Designing an antibody Fv against the CobW C-terminal domain of human zinc-regulated GTPase metalloprotein activator 1B

Target sequence: IVTITFEVPGNAKEEHLNMFIQNLLWEKNVRNKDNHCMEVIRLKGLVSIKDKSQQVIVQGVHELYDLEETPVSWKDDTERTNRLVLLGRNLDKDILKQLFIATV

Starting antibody: VH: QVQLVQSGAEVKKPGASVKVSCKAFGYTITDYDIHWVRQAPGQGLEWVGWIDPENGITNYAQKFQGRVTMTRDTSISTAYMELSRLRSDDTAVYYCARQDGPTFALGIWGQGTMVTVSS VL: DIQMTQSPSSVSASVGDRVTIACRASESVYGYLNWYQQRPGKAPQLLIYAADDLESGVPSRFSGSGSGTDFTLTINSLQPEDFATYYCQQNDNEPWTFGGGTKLEIK

Predicted structure:
């Protein structure tokens, strides 16, 4: 069991973000370089969703997840960045980061 | 004012258990993971593990697996770490610390609890 | 486990000096490296997260740099209150691990 953390700048498209999370948690079809399924036990993140000014919290435990807008807005004069922390088995940070980049 | 306040010093004999408390003030305890870090006298810092107070999910350093149990009681905004089968080399100051959301680093620390294990 | 090696283990310097402290990880931690200050008898305090981002309230004389395996904490214009032990810590992969510490003594 490992924890990985990564950051990706930019604004995620909500539909693509949902697909990314669902592939990890529901479809369980995301594999590491050894072709083992990545098992995500817990997912937490702070994300910027395209066309939203509010920071969005991502929380997932096993197959359940939620996206919740917070009352905190992104600052206008700073680059927005998405930060995710995943707990699980067979996780590959580089693969997961690349899959998340595709949502931006 | 965000603050973590820990229980007082403990003196134990080898083989006993100790349970240290960490009470959160100024924020909702279920919003952030609580980590435990220890420091033996004159030594550096050693990570023990974390608990997610919202759901009770934990992850422990392998060194402590089977001897440490982290729990919480959200009704009193308190997290706990229990270490069993104590040995003299478990003598340390035990800190709780909150993992901040934006930084994902340990931004708020309790004052520490000295646990002394002596034969 | 990722091993964190700090150097030097101690350093003596004068008020006003520039001090650098090195931290090396046994494998890449990318940018997931934090720095803590611990004054005698006190809990650690976060100084820098994500290798180079200052925590709120930390004086600008502190700076961090590096990525991958090699990281540096720099204190410009050393002040008397900077007498402390400094720890690097990686939060890329669990178990989270700390460097052995660098004790900064002011001459």
């Amino acid at each position: 069991i490992v924890t990985i953390t990564f950051e990706v700048p930019g604004n995620a498209k909500e539909e693509h973000l949902n697909m990314f999370i669902q592939n990890l948690l529901w479809e369980k079809n995301v594999r590491n370089k050894d072709n083992h399924c990545m098992e995500v036990i817990r997912l937490k993140g702070l994300v910027s969703i395209k066309d939203k000014s509010q920071q969005v919290i991502v929380q997932g435990v096993h197959e359940l997840y939620d996206l919740e807008e917070t009352p905190v807005s992104w600052k206008d004069d700073t680059e927005r960045t998405n930060r995710l922390v995943l707990l699980g088995r067979n996780l590959d940070k580089d693969i997961l980061k690349q899959l998340f980049i595709a949502t931006v | 004012q965000v603050q973590l306040v820990q229980s007082g010093a403990e003196v134990k004999k080898p083989g006993a258990s100790v349970k240290v408390s960490c009470k959160a003030f100024g924020y909702t305890i279920t919003d952030y993971d609580i980590h435990w870090v220890r420091q033996a006298p004159g030594q550096g810092l050693e990570w023990v593990g974390w608990i997610d107070p919202e759901n009770g999910i934990t992850n422990y350093a392998q060194k402590f697996q089977g001897r440490v149990t982290m729990t919480r009681d959200t009704s009193i905004s308190t997290a706990y770490m229990e270490l069993s089968r104590l040995r003299s080399d478990d003598t340390a100051v035990y800190y709780c610390a909150r993992q901040d959301g934006p930084t994902f680093a340990l931004g708020i620390w309790g004052q520490g609890t000295m646990v002394t294990v002596s034969s | 486990d990722i091993q964190m090696t700090q150097s030097p283990s101690s350093v003596s310097a004068s008020v006003g000096d520039r001090v650098t402290i090195a931290c090396r990880a046994s494998e890449s931690v990318y940018g997931y490296l934090n720095w803590y200050q611990q004054r005698p008898g006190k809990a650690p305090q976060l100084l820098i997260y994500a290798a180079d981002d200052l925590e709120s309230g930390v004086p600008s004389r502190f700076s961090g740099s590096g990525s991958g395996t090699d990281f540096t904490l720099t204190i410009n214009s050393l002040q008397p209150e900077d007498f402390a032990t400094y720890y690097c810590q990686q939060n890329d992969n669990e178990p989270w691990t700390f460097g052995g510490g660098t004790k900064l003594e002011i001459k």

The site lay mainly on the target's strands. It combined basic residues (R42, K44, R83), acidic ones (E7, E68), small ones (T3, T5, G45, T81) and hydrophobic ones (I41, L46, I57, V61, V85, L87), with T70, V72 and K75 contributed by loops.

Antibody residues are marked heavy or light, and unmarked residues belong to the target. Numbering is sequential along each chain and follows no antibody scheme. All structures and outcomes here were predicted by a model, and none was measured.

1. Heavy P102I changed CDR-H3 of the starting antibody, which had no reliable placement on the target, so the proline's contacts were unknown. The variant was a better predicted binder and became the working design. The isoleucine rested against L46, probably giving the loop a hydrophobic foothold, though removing proline may also have freed the backbone.

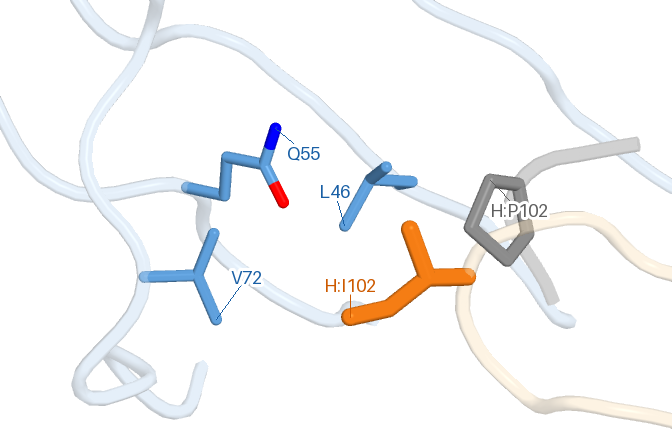
Heavy P102I is shown with target L46, Q55 and V72, with the old side chain gray, the new one orange and target residues blue. These views use one predicted model apiece and draw its polar contacts as dashes; only those that persist from model to model count as bonds in the text.

2. Heavy W50N + heavy I57M altered CDR-H2, where the tryptophan lay against R42 and L87 and the isoleucine grazed I41, V61 and L87. This variant scored far below the working design and was dropped. The antibody could no longer be placed with confidence. Losing a broad aromatic surface was a plausible cause, but the methionine could have contributed.

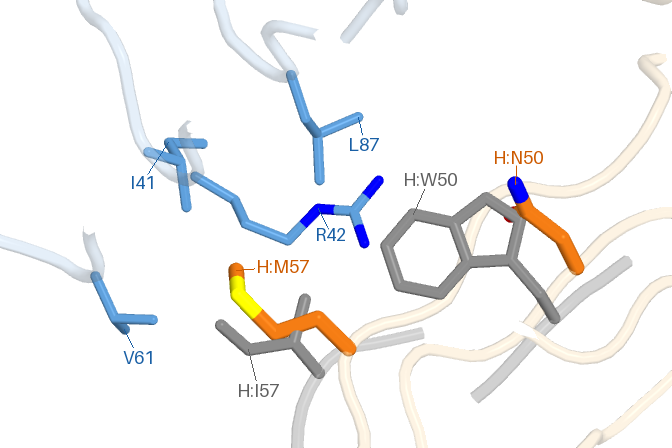
Heavy W50N + heavy I57M are shown with target I41, R42, V61 and L87.

3. Heavy D31S + heavy E54K + light N91D replaced residues with little contact: heavy D31 brushed K44, heavy E54 had no lasting partner, and light N91 skimmed T5 and R83. The prediction was essentially unchanged, and the working design stayed. Light D91 formed a salt bridge and a backbone hydrogen bond with R83, while heavy F104 slipped off G45. Gains and losses may have cancelled.

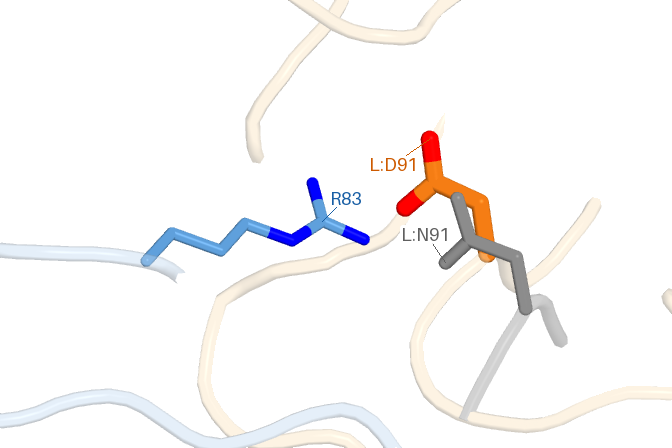
Light N91D is shown beside target R83.

4. Heavy E54K + heavy F104W changed the uninvolved glutamate and a CDR-H3 phenylalanine that sat on G45, R83 and V85. The result was a far better predicted binder, and both substitutions were kept. The tryptophan held those contacts and added K44, while the lysine found no steady partner. The larger ring probably filled more of the space over G45, which has no side chain, although its effect was not isolated.

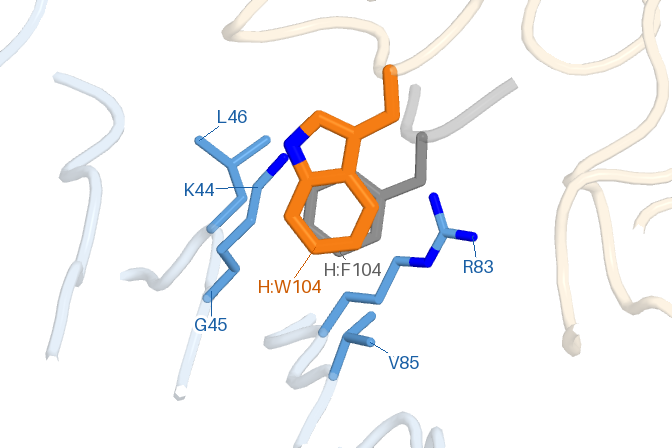
Heavy F104W is shown with target K44, G45, L46, R83 and V85.

5. Heavy N59S + heavy I102V + light Y32W came next. Heavy N59 had hydrogen-bonded to T3 and touched L87, heavy I102 now lay on T70 and V72, and light Y32 rested on E7 and R83, hydrogen-bonding to E7. The variant scored far below the working design and was discarded. Light W32 preserved the tyrosine's contacts, but the serine lost hold of the target and the valine only grazed L46, Q55 and V72. Light N91 also lost a backbone hydrogen bond to R83. The shortened side chains may have lacked the necessary reach.

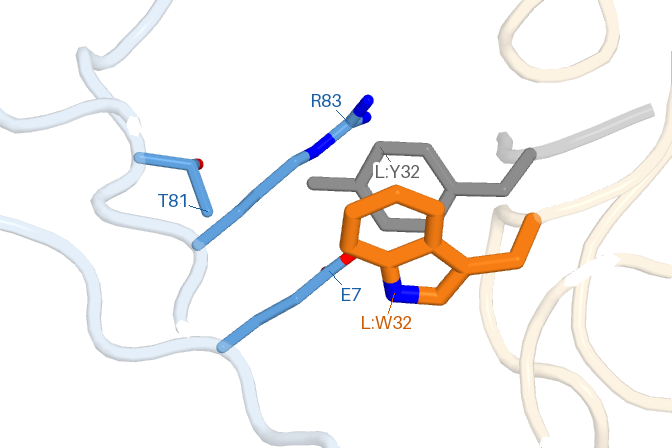
Light Y32W is shown with target E7, T81 and R83.

6. Heavy G101R + light D92K replaced a glycine that scarcely reached target I57 and an aspartate with a backbone hydrogen bond to T5. Scoring above the working design, the pair was carried forward. The arginine lay along target I57 and formed a salt bridge with E68. The lysine only brushed T5, E7 and R83, and light Y32 lost its hydrogen bond to E7. The arginine seemed the likelier contributor, since its hydrocarbon stem and charged tip suited neighbouring nonpolar and acidic residues.

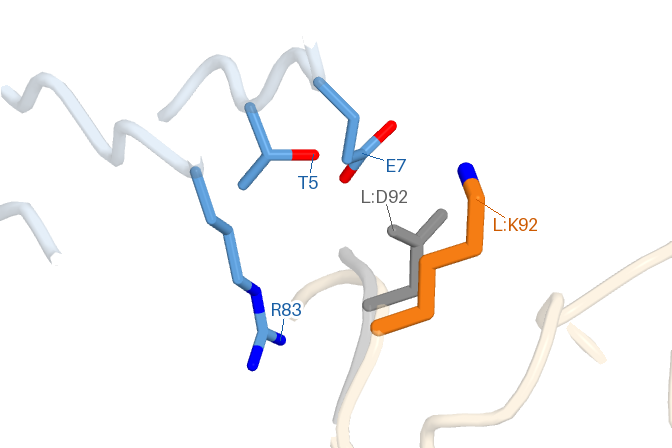
Light D92K is shown with target T5, E7 and R83.

7. Heavy I102F + light Y30R exchanged an isoleucine nestled against L46, T70 and V72 and a tyrosine resting on E7. This was a far poorer predicted binder and was set aside. The phenylalanine met target I57, T70, P71 and V72 but left L46, and the arginine hydrogen-bonded to T81. Elsewhere, contacts with K75 and R83 appeared while others with L87 and T5 disappeared, suggesting that the bulky ring shifted the antibody's seating.

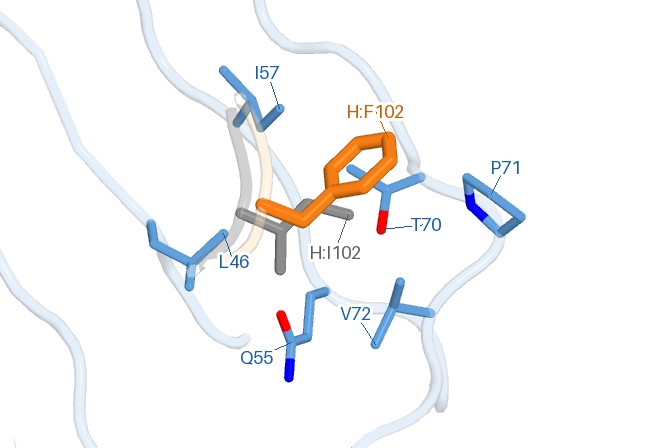
Heavy I102F is shown with target L46, I57, T70, P71 and V72.

8. Heavy Q99E + light Y30R changed a glutamine hydrogen-bonded to K44 and, again, the tyrosine on E7. The variant scored slightly above the working design and replaced it. The glutamate formed a salt bridge with K44, and the arginine stayed against E7. The gain may have been small because heavy D33 gave up its own salt bridge to K44, so the lysine merely changed partners.

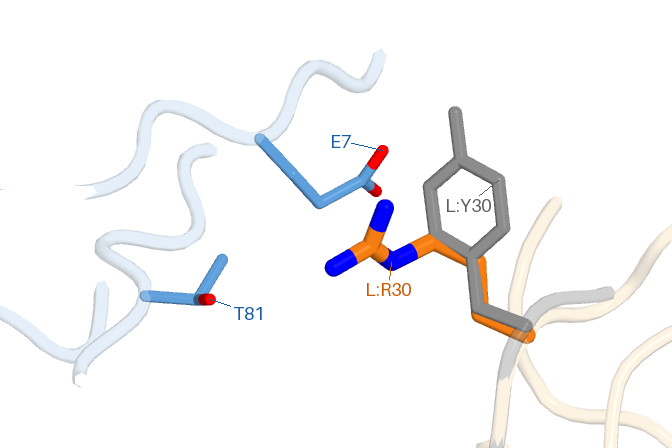
Light Y30R is shown with target E7 and T81.

9. Heavy Y32H + light G31K + light N93E involved the fringe of the interface, where only light N93 reached the target, grazing T5. A slightly better predicted binder resulted, and all three were retained. The new residues added no contacts themselves, but light R30 gained a salt bridge with E7 and light Y32 recovered its hydrogen bond there. Any benefit was probably indirect.

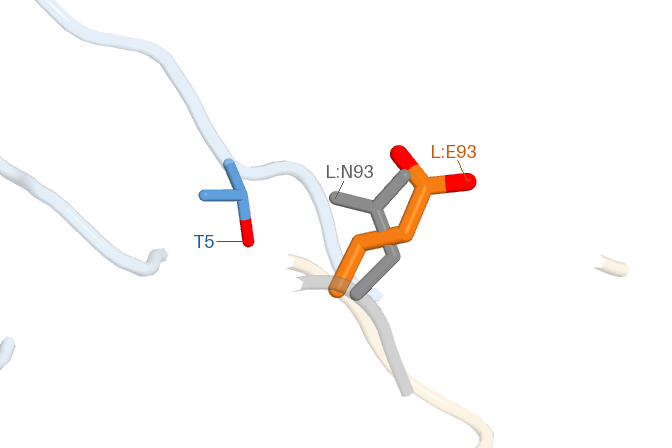
Light N93E is shown beside target T5.

10. Heavy W104F + light R30Y restored two starting residues. The tryptophan had covered K44, G45, R83 and V85, and the arginine had paired with E7. The variant scored about level with the working design and was not adopted. The phenylalanine kept only K44 and R83, while the tyrosine leaned on T81 and hydrogen-bonded to it. Light K92 picked up a salt bridge to E7 and a backbone hydrogen bond to T5, perhaps compensating for the smaller ring.

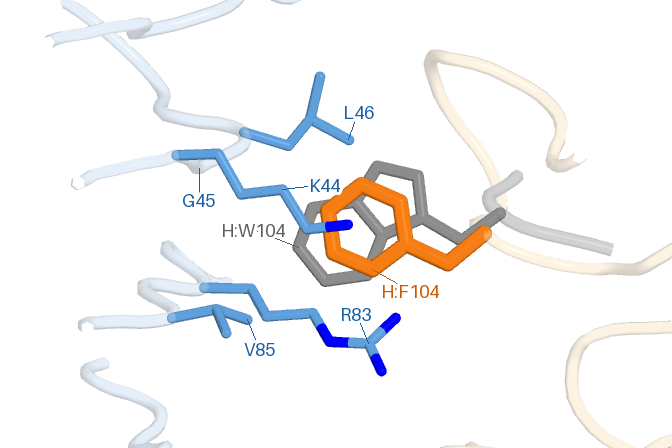
Heavy W104F is shown with target K44, G45, L46, R83 and V85.

11. Heavy W104F + light E93D combined the same tryptophan replacement with the shortening of a glutamate that skimmed T5. This time the variant was a poorer predicted binder, and it was dropped. The aspartate still skimmed T5, the phenylalanine again lacked G45 and V85, and light Y32 lost its hydrogen bond to E7. A new contact between light E94 and T3 apparently offered too little in return.

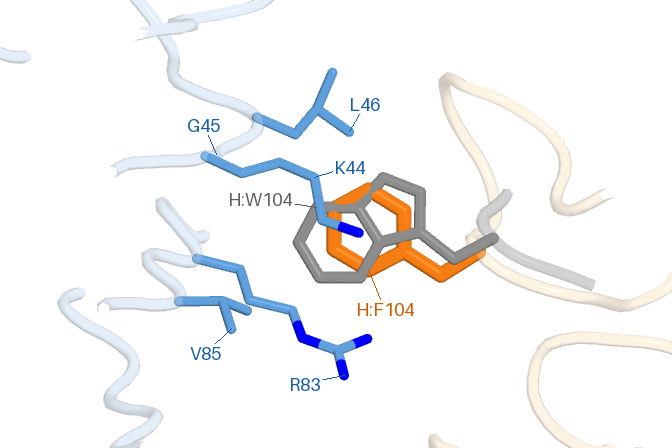
Target K44, G45, L46, R83 and V85 are drawn around heavy W104F.

12. Heavy I57L + heavy W104F changed that tryptophan along with a CDR-H2 isoleucine lying against I41, R42 and V61. The pair scored below the working design and was not kept. The leucine traded V61 for L87, and heavy N55 also left V61. Here the phenylalanine reached all the tryptophan's partners, so the cost may have come from the CDR-H2 rearrangement or from less complete coverage of the same residues.

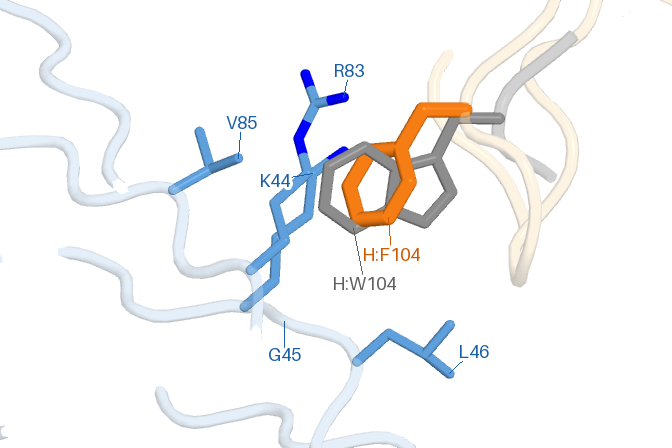
Heavy W104F appears alongside target K44, G45, L46, R83 and V85.

13. Heavy R101K + light K92D altered the arginine spanning target I57 and E68 and a lysine in faint contact with T5 and R83. The prediction hardly moved, and the working design stood. Heavy K101 reproduced both arginine interactions, and light D92 regained its backbone hydrogen bond to T5. Either long cation appeared to suit heavy 101, while light 92 seemed to tolerate either charge.

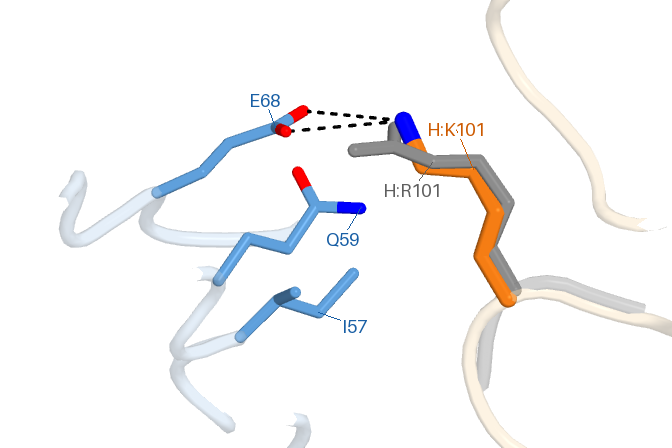
Heavy R101K is shown with target I57, Q59 and E68.

14. Heavy R101K + heavy W104M replaced the same arginine and the tryptophan over K44, G45, R83 and V85. The outcome was a poorer predicted binder, which was discarded. The lysine held E68 but lost target I57, and the methionine retained only K44 and V85. Since lysine had been tolerated in variant 13, the likelier problem was that a flexible chain could not match a broad, flat ring.

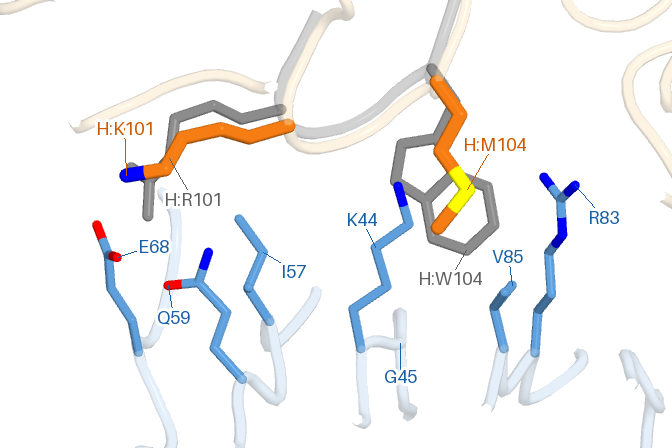
Heavy R101K + heavy W104M are shown with target K44, G45, I57, E68, R83 and V85.

15. Light Y32H + light N91K changed the tyrosine against E7 and R83 and an asparagine with a backbone hydrogen bond to R83. The variant scored below the working design, which remained in place. The histidine touched and hydrogen-bonded to both E7 and R83. The lysine kept the backbone bond but brought positive charge close to R83, and that repulsion may have outweighed the added hydrogen bonding.

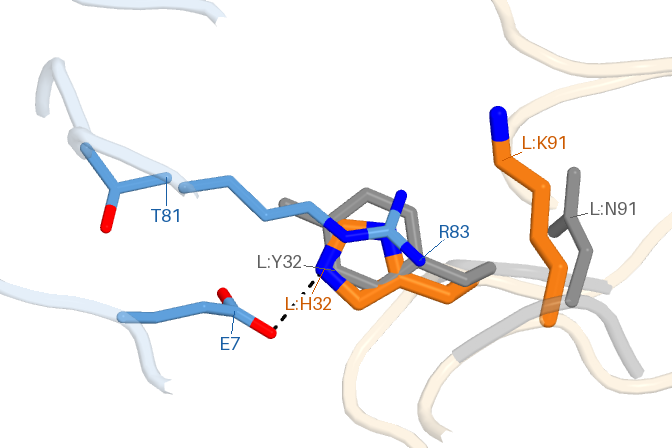
Light Y32H + light N91K are shown with target E7, T81 and R83.

16. Heavy W50Y + light D53E replaced the tryptophan resting on R42 and a CDR-L2 aspartate paired with K75. It was neither a better nor a poorer predicted binder and was not taken up. The tyrosine hydrogen-bonded to R42, and the glutamate maintained the salt bridge. Each conservative substitution seemed to preserve a useful interaction with the original partner.

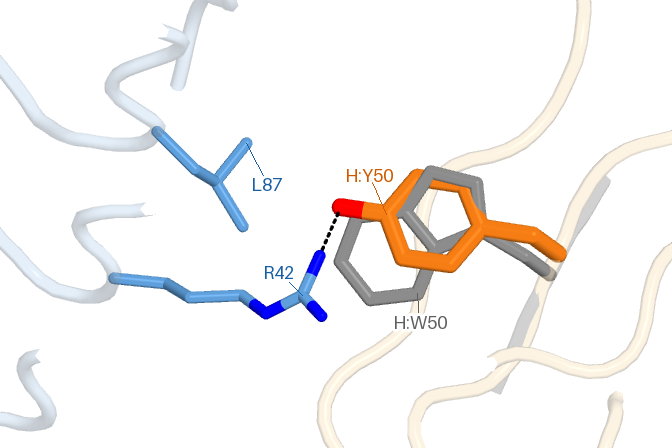
Heavy W50Y is shown with target R42 and L87.

17. Heavy T103S + light R30S + light W96Y changed a threonine that brushed R83, the arginine paired with E7, and a tryptophan without lasting target contact. The variant scored on a par with the working design, which was retained. Heavy S103 and light Y96 behaved like their predecessors, while light S30 lost the salt bridge and merely grazed E7. That bridge was probably worth little, as is common for charge pairs exposed to water.

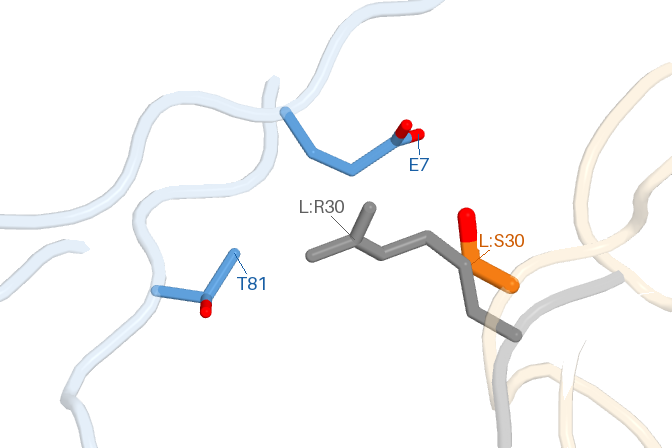
Light R30S is shown with target E7 and T81.

18. Heavy D52Y + heavy W104V removed an aspartate salt-bridged to R42 and the tryptophan covering K44, G45, R83 and V85. This far poorer predicted binder was rejected. The tyrosine touched R42 and V61 but offered no countercharge, and the valine scarcely reached R83. Heavy W50 and heavy I57 also came away from R42. Both regions were probably weakened, though their shares of the loss could not be separated.

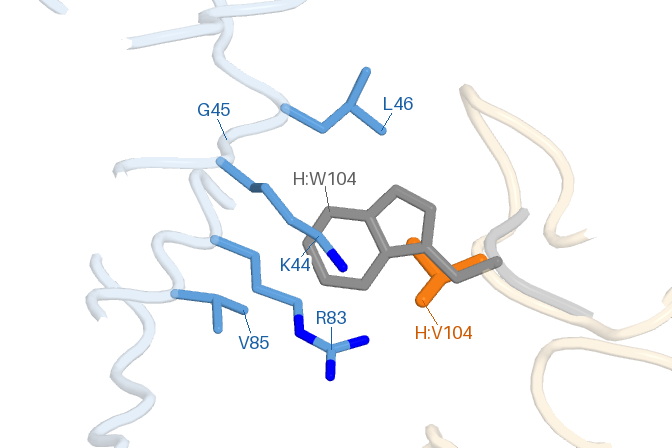
Heavy W104V is shown with target K44, G45, L46, R83 and V85.

The best design was variant 9, a far better predicted binder than the start, with a confidently modelled interface. It carried Y32H + E54K + Q99E + G101R + P102I + F104W on the heavy chain and Y30R + G31K + D92K + N93E on the light chain.

Final antibody: VH: QVQLVQSGAEVKKPGASVKVSCKAFGYTITDHDIHWVRQAPGQGLEWVGWIDPKNGITNYAQKFQGRVTMTRDTSISTAYMELSRLRSDDTAVYYCAREDRITWALGIWGQGTMVTVSS VL: DIQMTQSPSSVSASVGDRVTIACRASESVRKYLNWYQQRPGKAPQLLIYAADDLESGVPSRFSGSGSGTDFTLTINSLQPEDFATYYCQQNKEEPWTFGGGTKLEIK

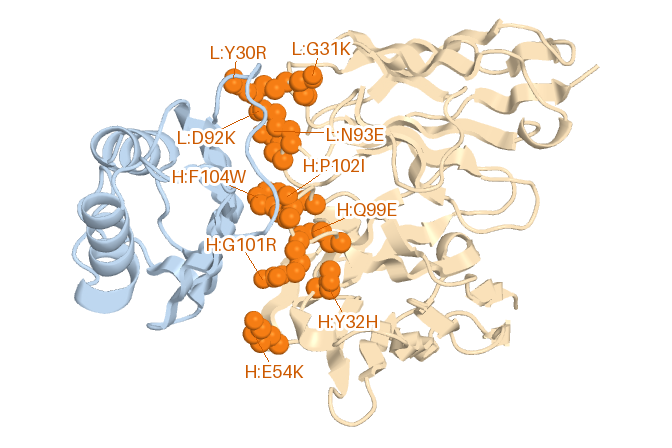
The whole final complex is shown with the target pale blue, the antibody pale orange and side chains that differ from the start as orange spheres.

Against this target, the predictions favored a CDR-H3 that combined close hydrophobic fit with complementary charge. Heavy 104 did best with a large aromatic ring over K44, G45, R83 and V85. Tryptophan was preferred, with phenylalanine keeping level in only one combination. Isoleucine suited heavy 102, against L46, T70 and V72. Arginine or lysine at heavy 101 reached E68, and glutamate at heavy 99 paired with K44.

Around that loop, the favored arrangement enclosed R42 with acids at heavy 33 and 52, tryptophan or tyrosine at heavy 50, and isoleucine at heavy 57, while heavy N59 hydrogen-bonded to T3. The light chain supplied an aromatic hydrogen-bond donor at light 32 for E7 and an acid at light 53 for K75. Light 30 and 92 were more permissive.

The predictions disfavored variants with nonaromatic residues at heavy 50 or 104, valine or phenylalanine at heavy 102, a shorter side chain at heavy 59, loss of the acid at heavy 52, or positive charge at light 91 beside R83. Only heavy P102I was tested alone, so the other preferences were inferences from substitutions made together.